Engineer: How does an antibody grip a surface where hydrophobic side chains lie among charged ones, spread over helices and loops? That is the problem posed by this site on a bacterial HTH luxR-type domain-containing protein.

The target sequence is: MARPPGRWPGMDHQLSPREAEVVAFITQGLSNQDITERAYLSMNTVKTYIRSAYLKMGVTTRSQAVRWGMQHGMDDPRQSQ

The starting antibody Fv is: VH: QVQLVQSGAEVKKPGSSVKVSCKASGGTFSRLSFSWVRQAPGQGLEWMGWIITLFGRTNYAQKFQGRVIITADESSNTAYMELNSLKSEDTAVYYCAKARQDGGGFFAPLLFDALDIWGQGTMVTVSS VL: DIVLTQTPLSLPVSLGDQASISCRSSQSVVKSSRFNSLHWYLQKPGQSPKLLIYKISNRASGVPDRFSGSGSGTDFTLKISRVEAEDLGVYFCSQDTIRLIITFGAGTKLELK

Modelled complex:
């Protein structure tokens, strides 16, 4: 992110703005390849953000990460329905 | 409801620059994302670039890379498009348009797709 | 960049006719239900473009149900079940893929015979 906001979802779990963005894309069903294309990041960078974010979130699987993201403001299902 | 009002028509000489403004009302400006699209007389639509205001993130069509600068000013609720080194083929109507957002979470500005609200257009004539 | 090819470029009709406009993409523009990146706009004479259909088949607010969009993969269609005078103008398809690089078709002019 070129100009991050002052607060973002996952900040209280020490997610960086870029880590939170990647988790938001995971929550919305994007694959790692999709994230590289949407965010203009290398695959290695995406994997590094995912590894770091999962550690901070206390999850180990993508299914857990999706559920975590839904619970922590990464997507608003009321708006998506 | 969001409304977009653009600056008035301009007549420019080749080699000069133009900066078109797009003032937004309604909604929360920092959460809007904008595209600039132009249309030469009798021609189709041509995307120039977008800005995600919340993050200050921009992307430009390859054709305009190096000549176009898209900015947003939260203090005035105004997006801008500046096109440098003008040529006669840059004669067109320039539109700002806001992106539709899928979902409502904090990161919704990153999930934009279609252009749902358009400004009235700004005619830029490059005489030569 | 993804090229969108619209056919026909001009579509003469009588009021009350059914009309059908095709848009074909050089690559698939369908990723998922959230990234179905094919949209339709109508530009009436002297006006800005207006969003008509987003994500292949969803009508924008205020768009009458005589407009429908369909398609998959690379082939997409906009249909008007009964053309009215207010429907005349130029129809553009557009795509914005996962990379958010936006392109438009050349347009289809819907006009009276």
């Amino acid at each position: 992110m070129a100009r991050p906001p002052g607060r973002w979802p996952g900040m209280d779990h020490q997610l960086s703005p870029r880590e939170a963005e990647v988790v938001a894309f995971i929550t919305q069903g994007l694959s790692n390849q999709d994230i590289t294309e949407r965010a203009y990041l290398s695959m290695n960078t995406v994997k590094t953000y995912i590894r770091s974010a999962y550690l901070k979130m206390g999850v180990t699987t993508r299914s857990q990460a999706v559920r975590w993201g839904m619970q922590h403001g990464m997507d608003d299902p009321r708006q998506s329905q | 409801q969001v409304q977009l009002v653009q600056s008035g028509a301009e007549v420019k000489k080749p080699g000069s620059s133009v900066k078109v403004s797009c003032k937004a009302s309604g909604g929360t400006f920092s959460r809007l994302s904008f595209s600039w699209v132009r249309q030469a007389p009798g021609q189709g639509l041509e995307w120039m670039g977008w800005i995600i205001t919340l993050f200050g993130r921009t992307n430009y069509a390859q054709k305009f890379q190096g000549r176009v600068i898209i900015t947003a000013d939260e203090s005035s609720n105004t997006a801008y498009m500046e096109l440098n080194s003008l040529k006669s083929e840059d004669t067109a109507v320039y539109y700002c348009a806001k992106a539709r957002q899928d979902g409502g979470g904090f990161f919704a500005p990153l999930l934009f797709d279609a252009l749902d609200i358009w400004g009235q257009g700004t005619m830029v004539t490059v005489s030569s | 960049d993804i090229v969108l090819t619209q056919t026909p470029l001009s579509l003469p009709v009588s009021l009350g006719d059914q009309a059908s406009i095709s848009c074909r993409s050089s690559q698939s523009v369908v990723k998922s239900s959230r990234f179905n990146s094919l949209h339709w706009y109508l530009q009436k004479p002297g006006q800005s473009p207006k969003l008509l259909i987003y994500k292949i088949s969803n009508r924008a607010s205020g768009v009458p149900d005589r407009f429908s969009g369909s398609g998959s993969g690379t082939d997409f269609t906009l249909k008007i079940s009964r053309v009215e005078a207010e429907d005349l103008g130029v129809y553009f398809c557009s795509q914005d893929t996962i990379r958010l690089i936006i392109t438009f078709g050349a347009g289809t002019k819907l006009e009276l015979k």

Analyst: Every structure and outcome here is a computational prediction, untested by experiment. Numbering runs sequentially along each chain.

At the start, CDR-H3 lays heavy-chain Phe106, Phe107, Leu110 and Leu111 against the target's N-terminal loop and the helix bearing Glu21 and Phe25. Light-chain CDR-L3 meets target Glu37, Arg38 and Tyr40. Each variant is compared with the working design, the best so far.

Engineer: What does heavy-chain p.Leu111Lys do?

Analyst: It ranks about the same and is not kept. Leucine rests against target Phe25 and Gln28. Lysine keeps Gln28, loses Phe25 and forms a salt bridge with target Asp75, while heavy-chain Gly103 and Gly104 gain backbone hydrogen bonds to target Gln79. The polar gains may just offset the lost packing.

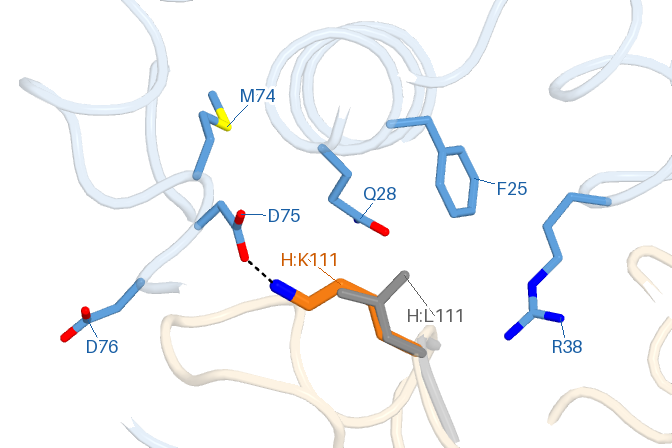
Heavy-chain p.Leu111Lys near target Phe25, Gln28 and Asp75, with the old side chain gray, the new one orange and target residues blue. The close-ups each come from a single predicted structure, whose polar contacts are dashed; the description keeps to bonds found in a majority of the models.

Engineer: And heavy-chain p.Phe107Ile?

Analyst: Computed binding drops sharply. The phenylalanine ring nestles among target Pro9, Ala20, Glu21, Ala24 and Met74, and with isoleucine no reliable binding arrangement emerges. Hydrophobicity alone seems insufficient: a smaller, branched side chain probably cannot span this pocket.

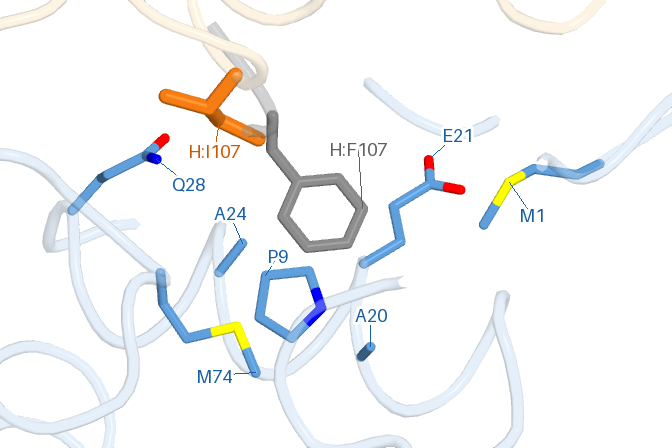
Heavy-chain p.Phe107Ile among target Pro9, Ala20, Glu21, Ala24 and Met74.

Engineer: What about heavy-chain p.Phe107His + p.Leu110Val with light-chain p.Lys31Pro?

Analyst: It ranks far lower, and its placement is uncertain. Histidine brings polarity to the phenylalanine's pocket, and valine shortens a side chain that lies against target Glu21 and Phe25. Light-chain Lys31 has no persistent contact, though proline could reshape CDR-L1. Any of the three could contribute.

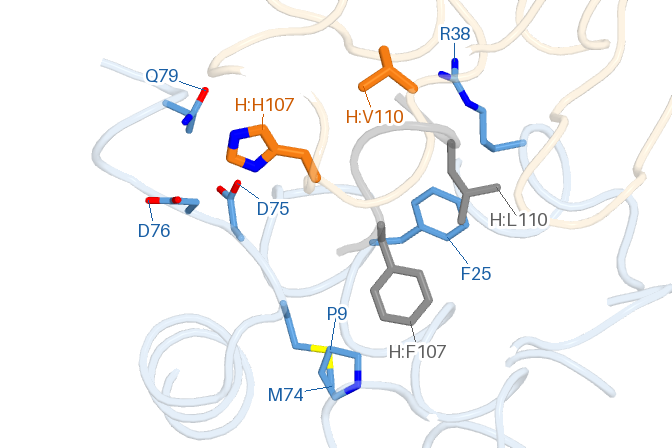
Heavy-chain p.Phe107His + p.Leu110Val with target Pro9, Phe25, Arg38 and Met74.

Engineer: How does heavy-chain p.Phe55Glu fare with light-chain p.Ile98Gln?

Analyst: The calculation strongly disfavors it and finds no dependable complex. In the working design, heavy-chain Phe55 in CDR-H2 touches target Met1 and Pro5, while light-chain Ile98 fits against target Leu30, Asp34, Glu37 and Arg38. Making both polar plausibly costs packing, since even charged target residues offer nonpolar carbon stems.

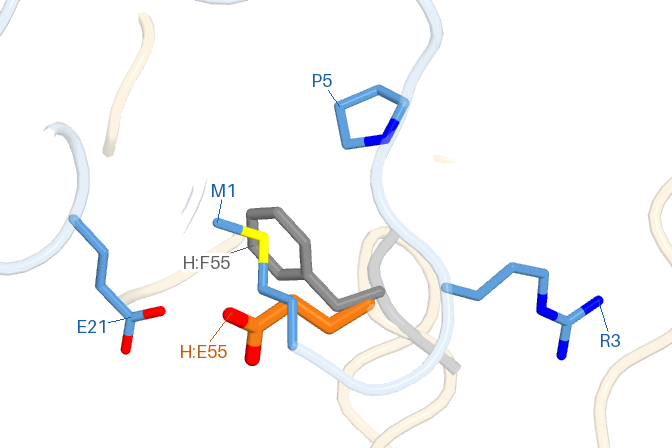
Heavy-chain p.Phe55Glu beside target Met1, Arg3, Pro5 and Glu21.

Engineer: What happens with heavy-chain p.Asn59Thr?

Analyst: The ranking hardly moves, and asparagine stays. Its hydrogen bond from CDR-H2 to target Tyr40 gives way to a glancing contact, suggesting that this bond contributes little.

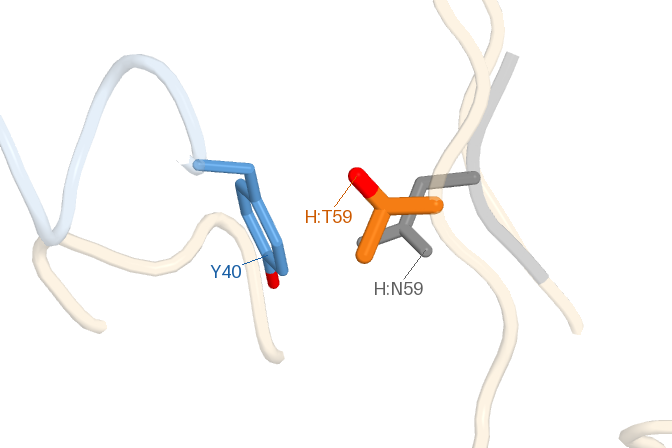
Heavy-chain p.Asn59Thr beside target Tyr40.

Engineer: And heavy-chain p.Phe112Asp with light-chain p.Arg34Lys + p.Phe35Tyr?

Analyst: The modelled interaction gets much weaker, leaving no trustworthy contacts to inspect. Beforehand, light-chain Arg34 pairs with target Asp75, and light-chain Phe35 leans on target Leu30. Heavy-chain Phe112 bonds to target Arg38 through its backbone, so any harm from aspartate might come through loop shape. The effects cannot be separated.

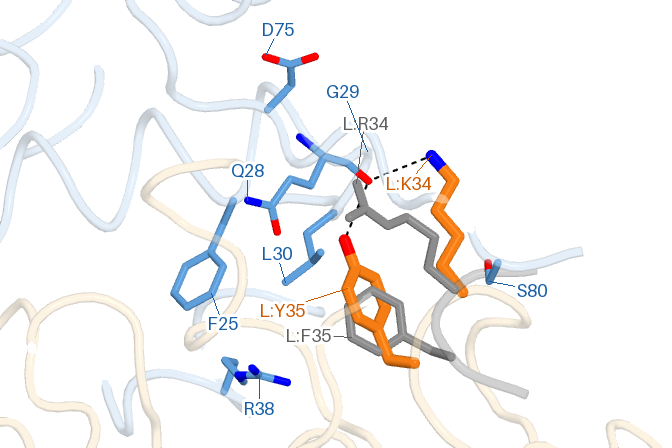
Light-chain p.Arg34Lys + p.Phe35Tyr near target Gln28, Leu30 and Asp75.

Engineer: What about heavy-chain p.Gly103Ile + p.Leu111Phe with light-chain p.Leu100Gln?

Analyst: It ranks higher and becomes the working design. Heavy-chain Gly103 only brushes target Gln79 and Ser80, whereas isoleucine settles against target Gln28. Heavy-chain Phe111 keeps leucine's contacts with target Phe25 and Gln28 and adds Ala24. Light-chain Gln100 still lies along target Arg38, and now hydrogen-bonds to it. Fuller helix coverage and a polar partner for arginine may both help, but the credit belongs to the set.

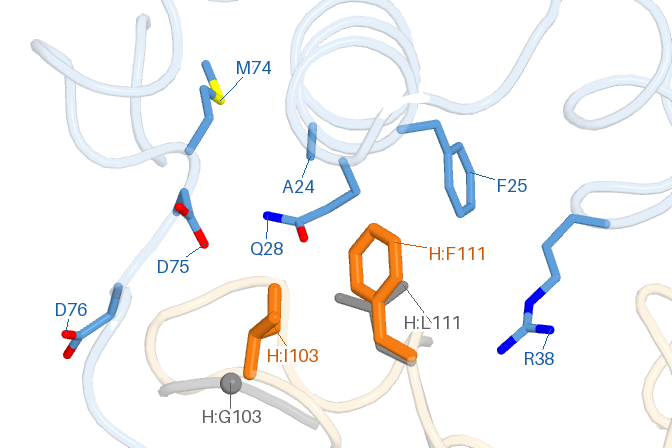
Heavy-chain p.Gly103Ile + p.Leu111Phe with target Ala24, Phe25 and Gln28.

Engineer: From there, what of heavy-chain p.Phe106Leu + p.Leu110Ile with light-chain p.Ile101Met?

Analyst: Computed binding falls steeply, with no well-defined complex. Heavy-chain position 106 loses a ring that sits against the target's N-terminal loop, and position 110 branches differently beside target Glu21 and Phe25. Light-chain Ile101 only grazes target Tyr40. All three stay hydrophobic, which points to shape as the difficulty.

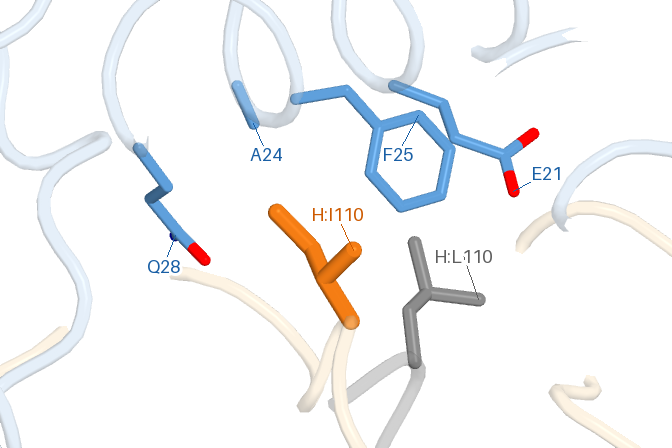
Heavy-chain p.Leu110Ile near target Glu21, Ala24, Phe25 and Gln28.

Engineer: And heavy-chain p.Gly104Ser?

Analyst: It ranks level with the working design, so glycine remains. Faint contacts with target Asp76 and Ser80 are exchanged for equally faint ones with Asp75 and Arg78.

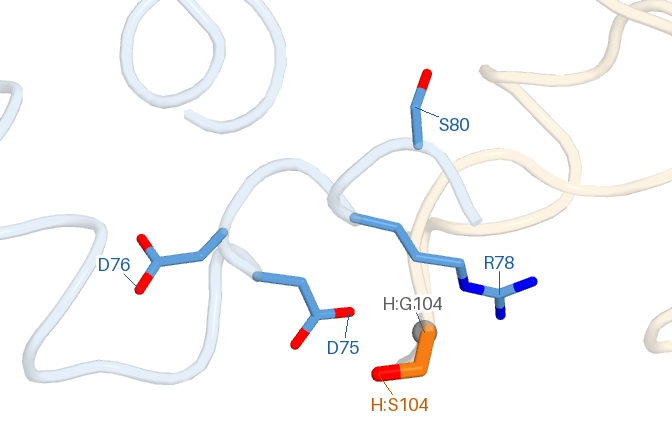
Heavy-chain p.Gly104Ser near target Asp75, Asp76, Arg78 and Ser80.

Engineer: How about heavy-chain p.Arg57Tyr with light-chain p.Arg34Lys?

Analyst: This variant ranks far lower and cannot be placed reliably. Heavy-chain Arg57 forms a salt bridge with target Glu21, despite the nearby positive charge of target Arg18, and tyrosine cannot replace that bridge. Yet light-chain Arg34, which touches target Gln28, also becomes lysine in an earlier disfavored variant, so either replacement could be responsible.

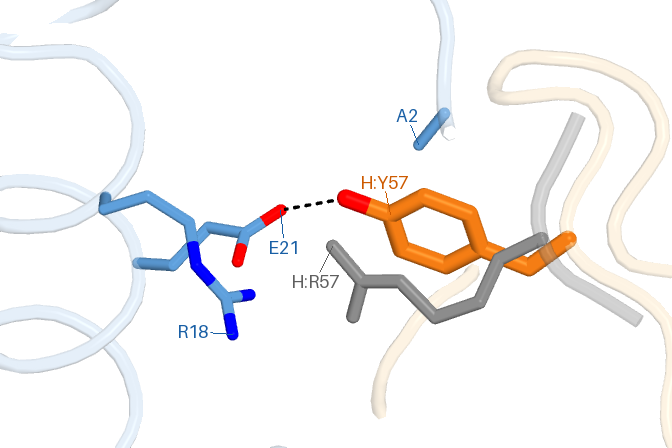
Heavy-chain p.Arg57Tyr beside target Arg18 and Glu21.

Engineer: What comes of heavy-chain p.Phe55Met + p.Leu110Asn + p.Phe111Gly?

Analyst: A much weaker modelled interaction, of uncertain geometry. Heavy-chain Phe55 has only marginal contacts at this stage, but Leu110 and Phe111 both cover target Phe25. Making one polar and removing the other's side chain probably strips away that cover.

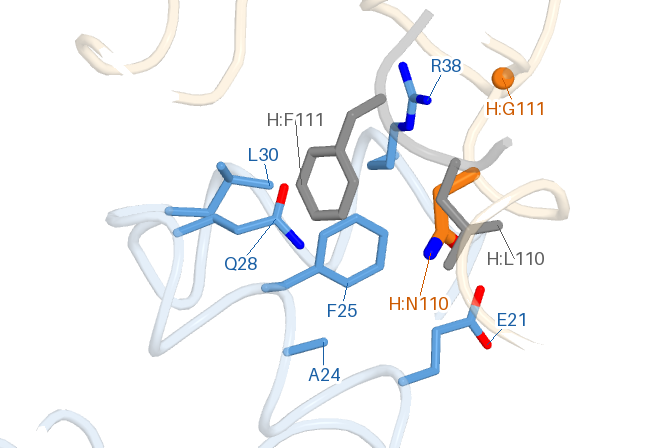
Heavy-chain p.Leu110Asn + p.Phe111Gly with target Glu21, Ala24, Phe25 and Gln28.

Engineer: And heavy-chain p.Gln101Ser?

Analyst: The calculation favors it, and it is carried forward. Glutamine has a backbone hydrogen bond to target Ser80, whereas serine has no lasting target contact. The contacts do not explain the gain.

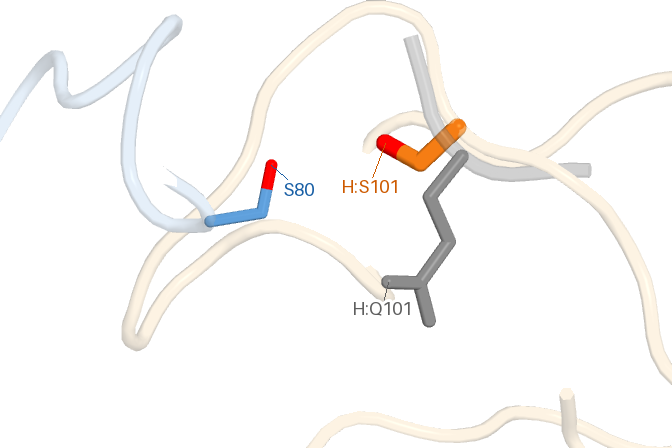
Heavy-chain p.Gln101Ser near target Ser80.

Engineer: What about its neighbor, heavy-chain p.Asp102Gln?

Analyst: Computed binding is essentially unchanged, and aspartate stays. Neither residue steadily engages the target, so this charge appears dispensable.

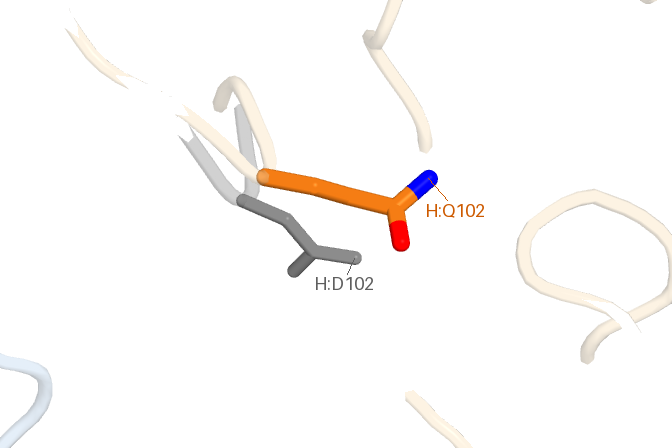
Heavy-chain p.Asp102Gln, with no target residue close enough to draw.

Engineer: What happens with heavy-chain p.Ile103Gly + p.Phe111Leu and light-chain p.Gln100Leu?

Analyst: It ranks far lower. This undoes the earlier triple replacement while keeping heavy-chain Ser101. Heavy-chain position 103 loses its packing on target Gln28, but heavy-chain Leu111 still meets target Phe25 and Gln28, and light-chain Leu100 still meets target Arg38. The result supports keeping the trio, without isolating any member.

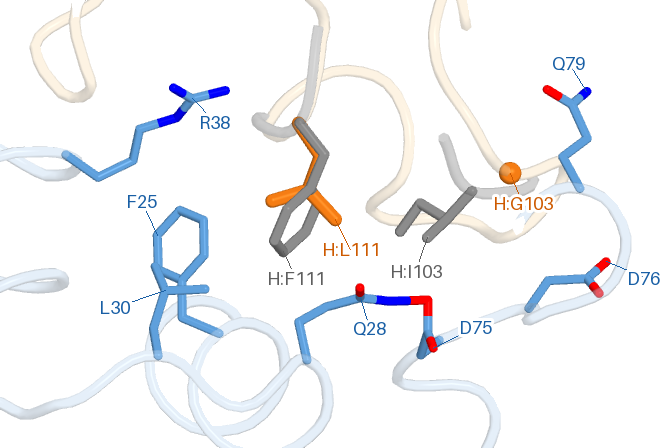
Heavy-chain p.Ile103Gly + p.Phe111Leu near target Phe25, Gln28, Asp76 and Gln79.

Engineer: And light-chain p.Arg99Tyr?

Analyst: The modelled interaction gets weaker. Tyrosine preserves the packing on target Glu37 and Tyr40 and the backbone bond to Tyr40. Elsewhere, heavy-chain Phe106 loses target Arg7, heavy-chain Phe112 loses its bond to target Arg38, and light-chain Ile98 loses target Asp34, although light-chain Lys31 gains a salt bridge to target Glu37. Arginine may suit this acidic neighborhood and seat the whole interface better.

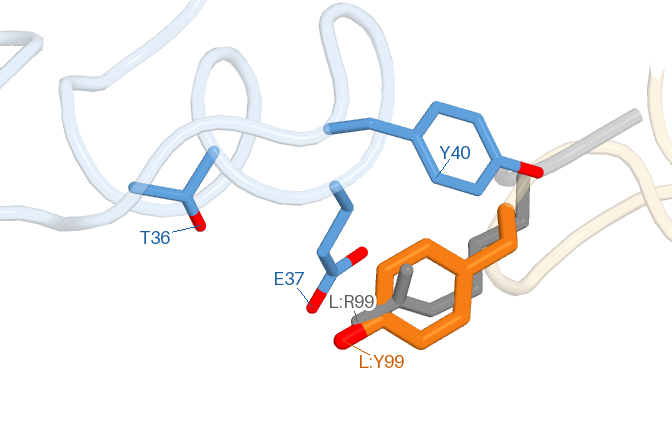
Light-chain p.Arg99Tyr beside target Thr36, Glu37 and Tyr40.

Engineer: What does heavy-chain p.Leu32Thr + p.Ala99Gly do?

Analyst: Computed binding goes up, and both join the working design. Neither position, in CDR-H1 and CDR-H3 respectively, holds a steady target contact before or after. However, heavy-chain Phe55 gains packing on target Trp8 and Glu21, and heavy-chain Arg57 on target Arg18. The smaller residues may act indirectly, letting the loops settle differently.

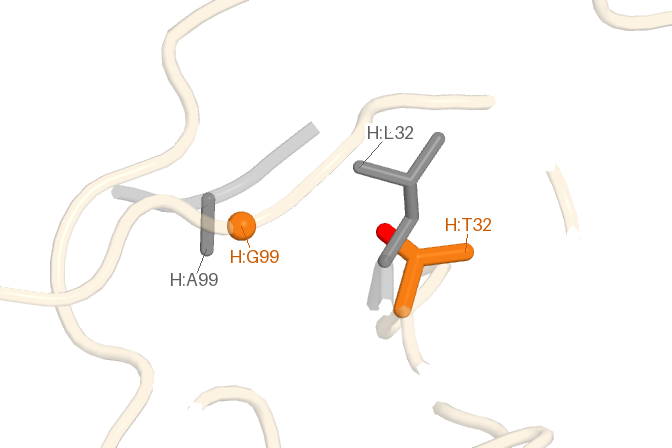
Heavy-chain p.Leu32Thr + p.Ala99Gly, with no target residue close enough to draw.

Engineer: How about heavy-chain p.Phe107Val + p.Phe111Tyr with light-chain p.Lys31Thr?

Analyst: It is heavily disfavored by the calculation, with no convincing placement. Valine removes the pocket-filling ring, as isoleucine does, which may be explanation enough. But tyrosine also adds a hydroxyl near target Phe25 and Gln28, and threonine cannot keep the salt bridge that light-chain Lys31 now makes with target Asp34.

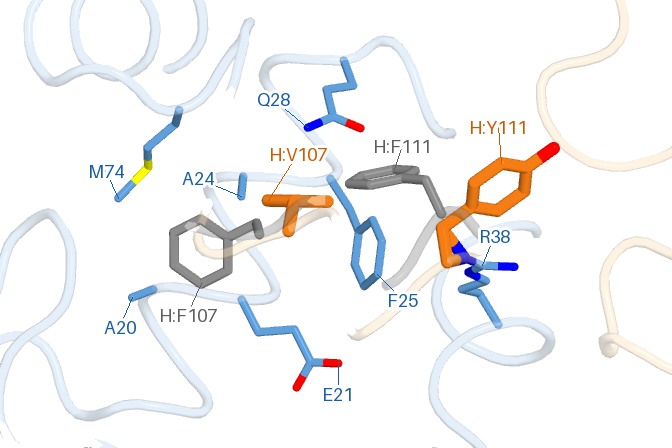
Heavy-chain p.Phe107Val + p.Phe111Tyr among target Ala20, Ala24, Phe25, Gln28 and Met74.

Engineer: And heavy-chain p.Arg57His + p.Asp102Thr + p.Phe106His?

Analyst: It ranks far lower, and its contacts cannot be trusted. Histidine, mostly neutral, is probably a poor substitute both for arginine's salt bridge to target Glu21 and for phenylalanine's packing on target Arg7, Trp8 and Pro9. Heavy-chain position 102 lacks steady contacts and tolerates glutamine, making it a less likely cause.

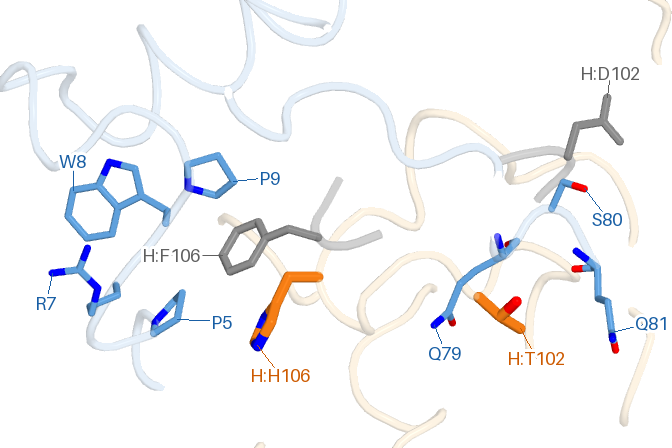
Heavy-chain p.Asp102Thr + p.Phe106His with target Arg7, Trp8, Pro9 and Ser80.

Engineer: Which design is best overall?

Analyst: The one carrying heavy-chain p.Leu32Thr + p.Ala99Gly + p.Gln101Ser + p.Gly103Ile + p.Leu111Phe and light-chain p.Leu100Gln. It ranks far above the start, with a confidently predicted interface.

Its sequence is: VH: QVQLVQSGAEVKKPGSSVKVSCKASGGTFSRTSFSWVRQAPGQGLEWMGWIITLFGRTNYAQKFQGRVIITADESSNTAYMELNSLKSEDTAVYYCAKGRSDIGGFFAPLFFDALDIWGQGTMVTVSS VL: DIVLTQTPLSLPVSLGDQASISCRSSQSVVKSSRFNSLHWYLQKPGQSPKLLIYKISNRASGVPDRFSGSGSGTDFTLKISRVEAEDLGVYFCSQDTIRQIITFGAGTKLELK

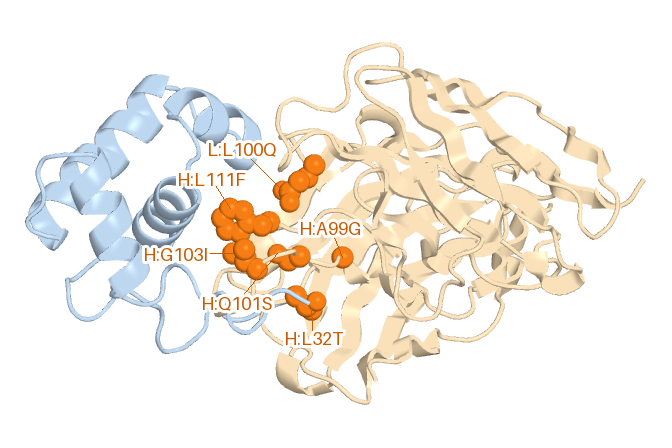
The whole final complex, with the target pale blue, the binder pale orange and side chains that differ from the start as orange spheres.

Engineer: So what does this target want from a binder?

Analyst: The predictions favor a closely fitted hydrophobic CDR-H3. The clearest case is heavy-chain Phe107, whose ring sits between target Pro9, Ala24 and Met74. Evidence from combined replacements supports heavy-chain Phe106 on the target's N-terminal loop, Leu110 and Phe111 over target Phe25, and Ile103 against target Gln28, flanked by heavy-chain Phe55 and light-chain Ile98.

Around that core, they favor polar partners: light-chain Arg99 beside target Glu37 and, less certainly, heavy-chain Arg57 at target Glu21 and light-chain Gln100 at target Arg38, which also receives backbone hydrogen bonds from both chains. Smaller residues at heavy-chain position 101, and at 32 and 99 as a pair, appear to help indirectly.

They argue against trading the central rings for smaller or more polar side chains, or assuming that one hydrophobic shape can stand in for another.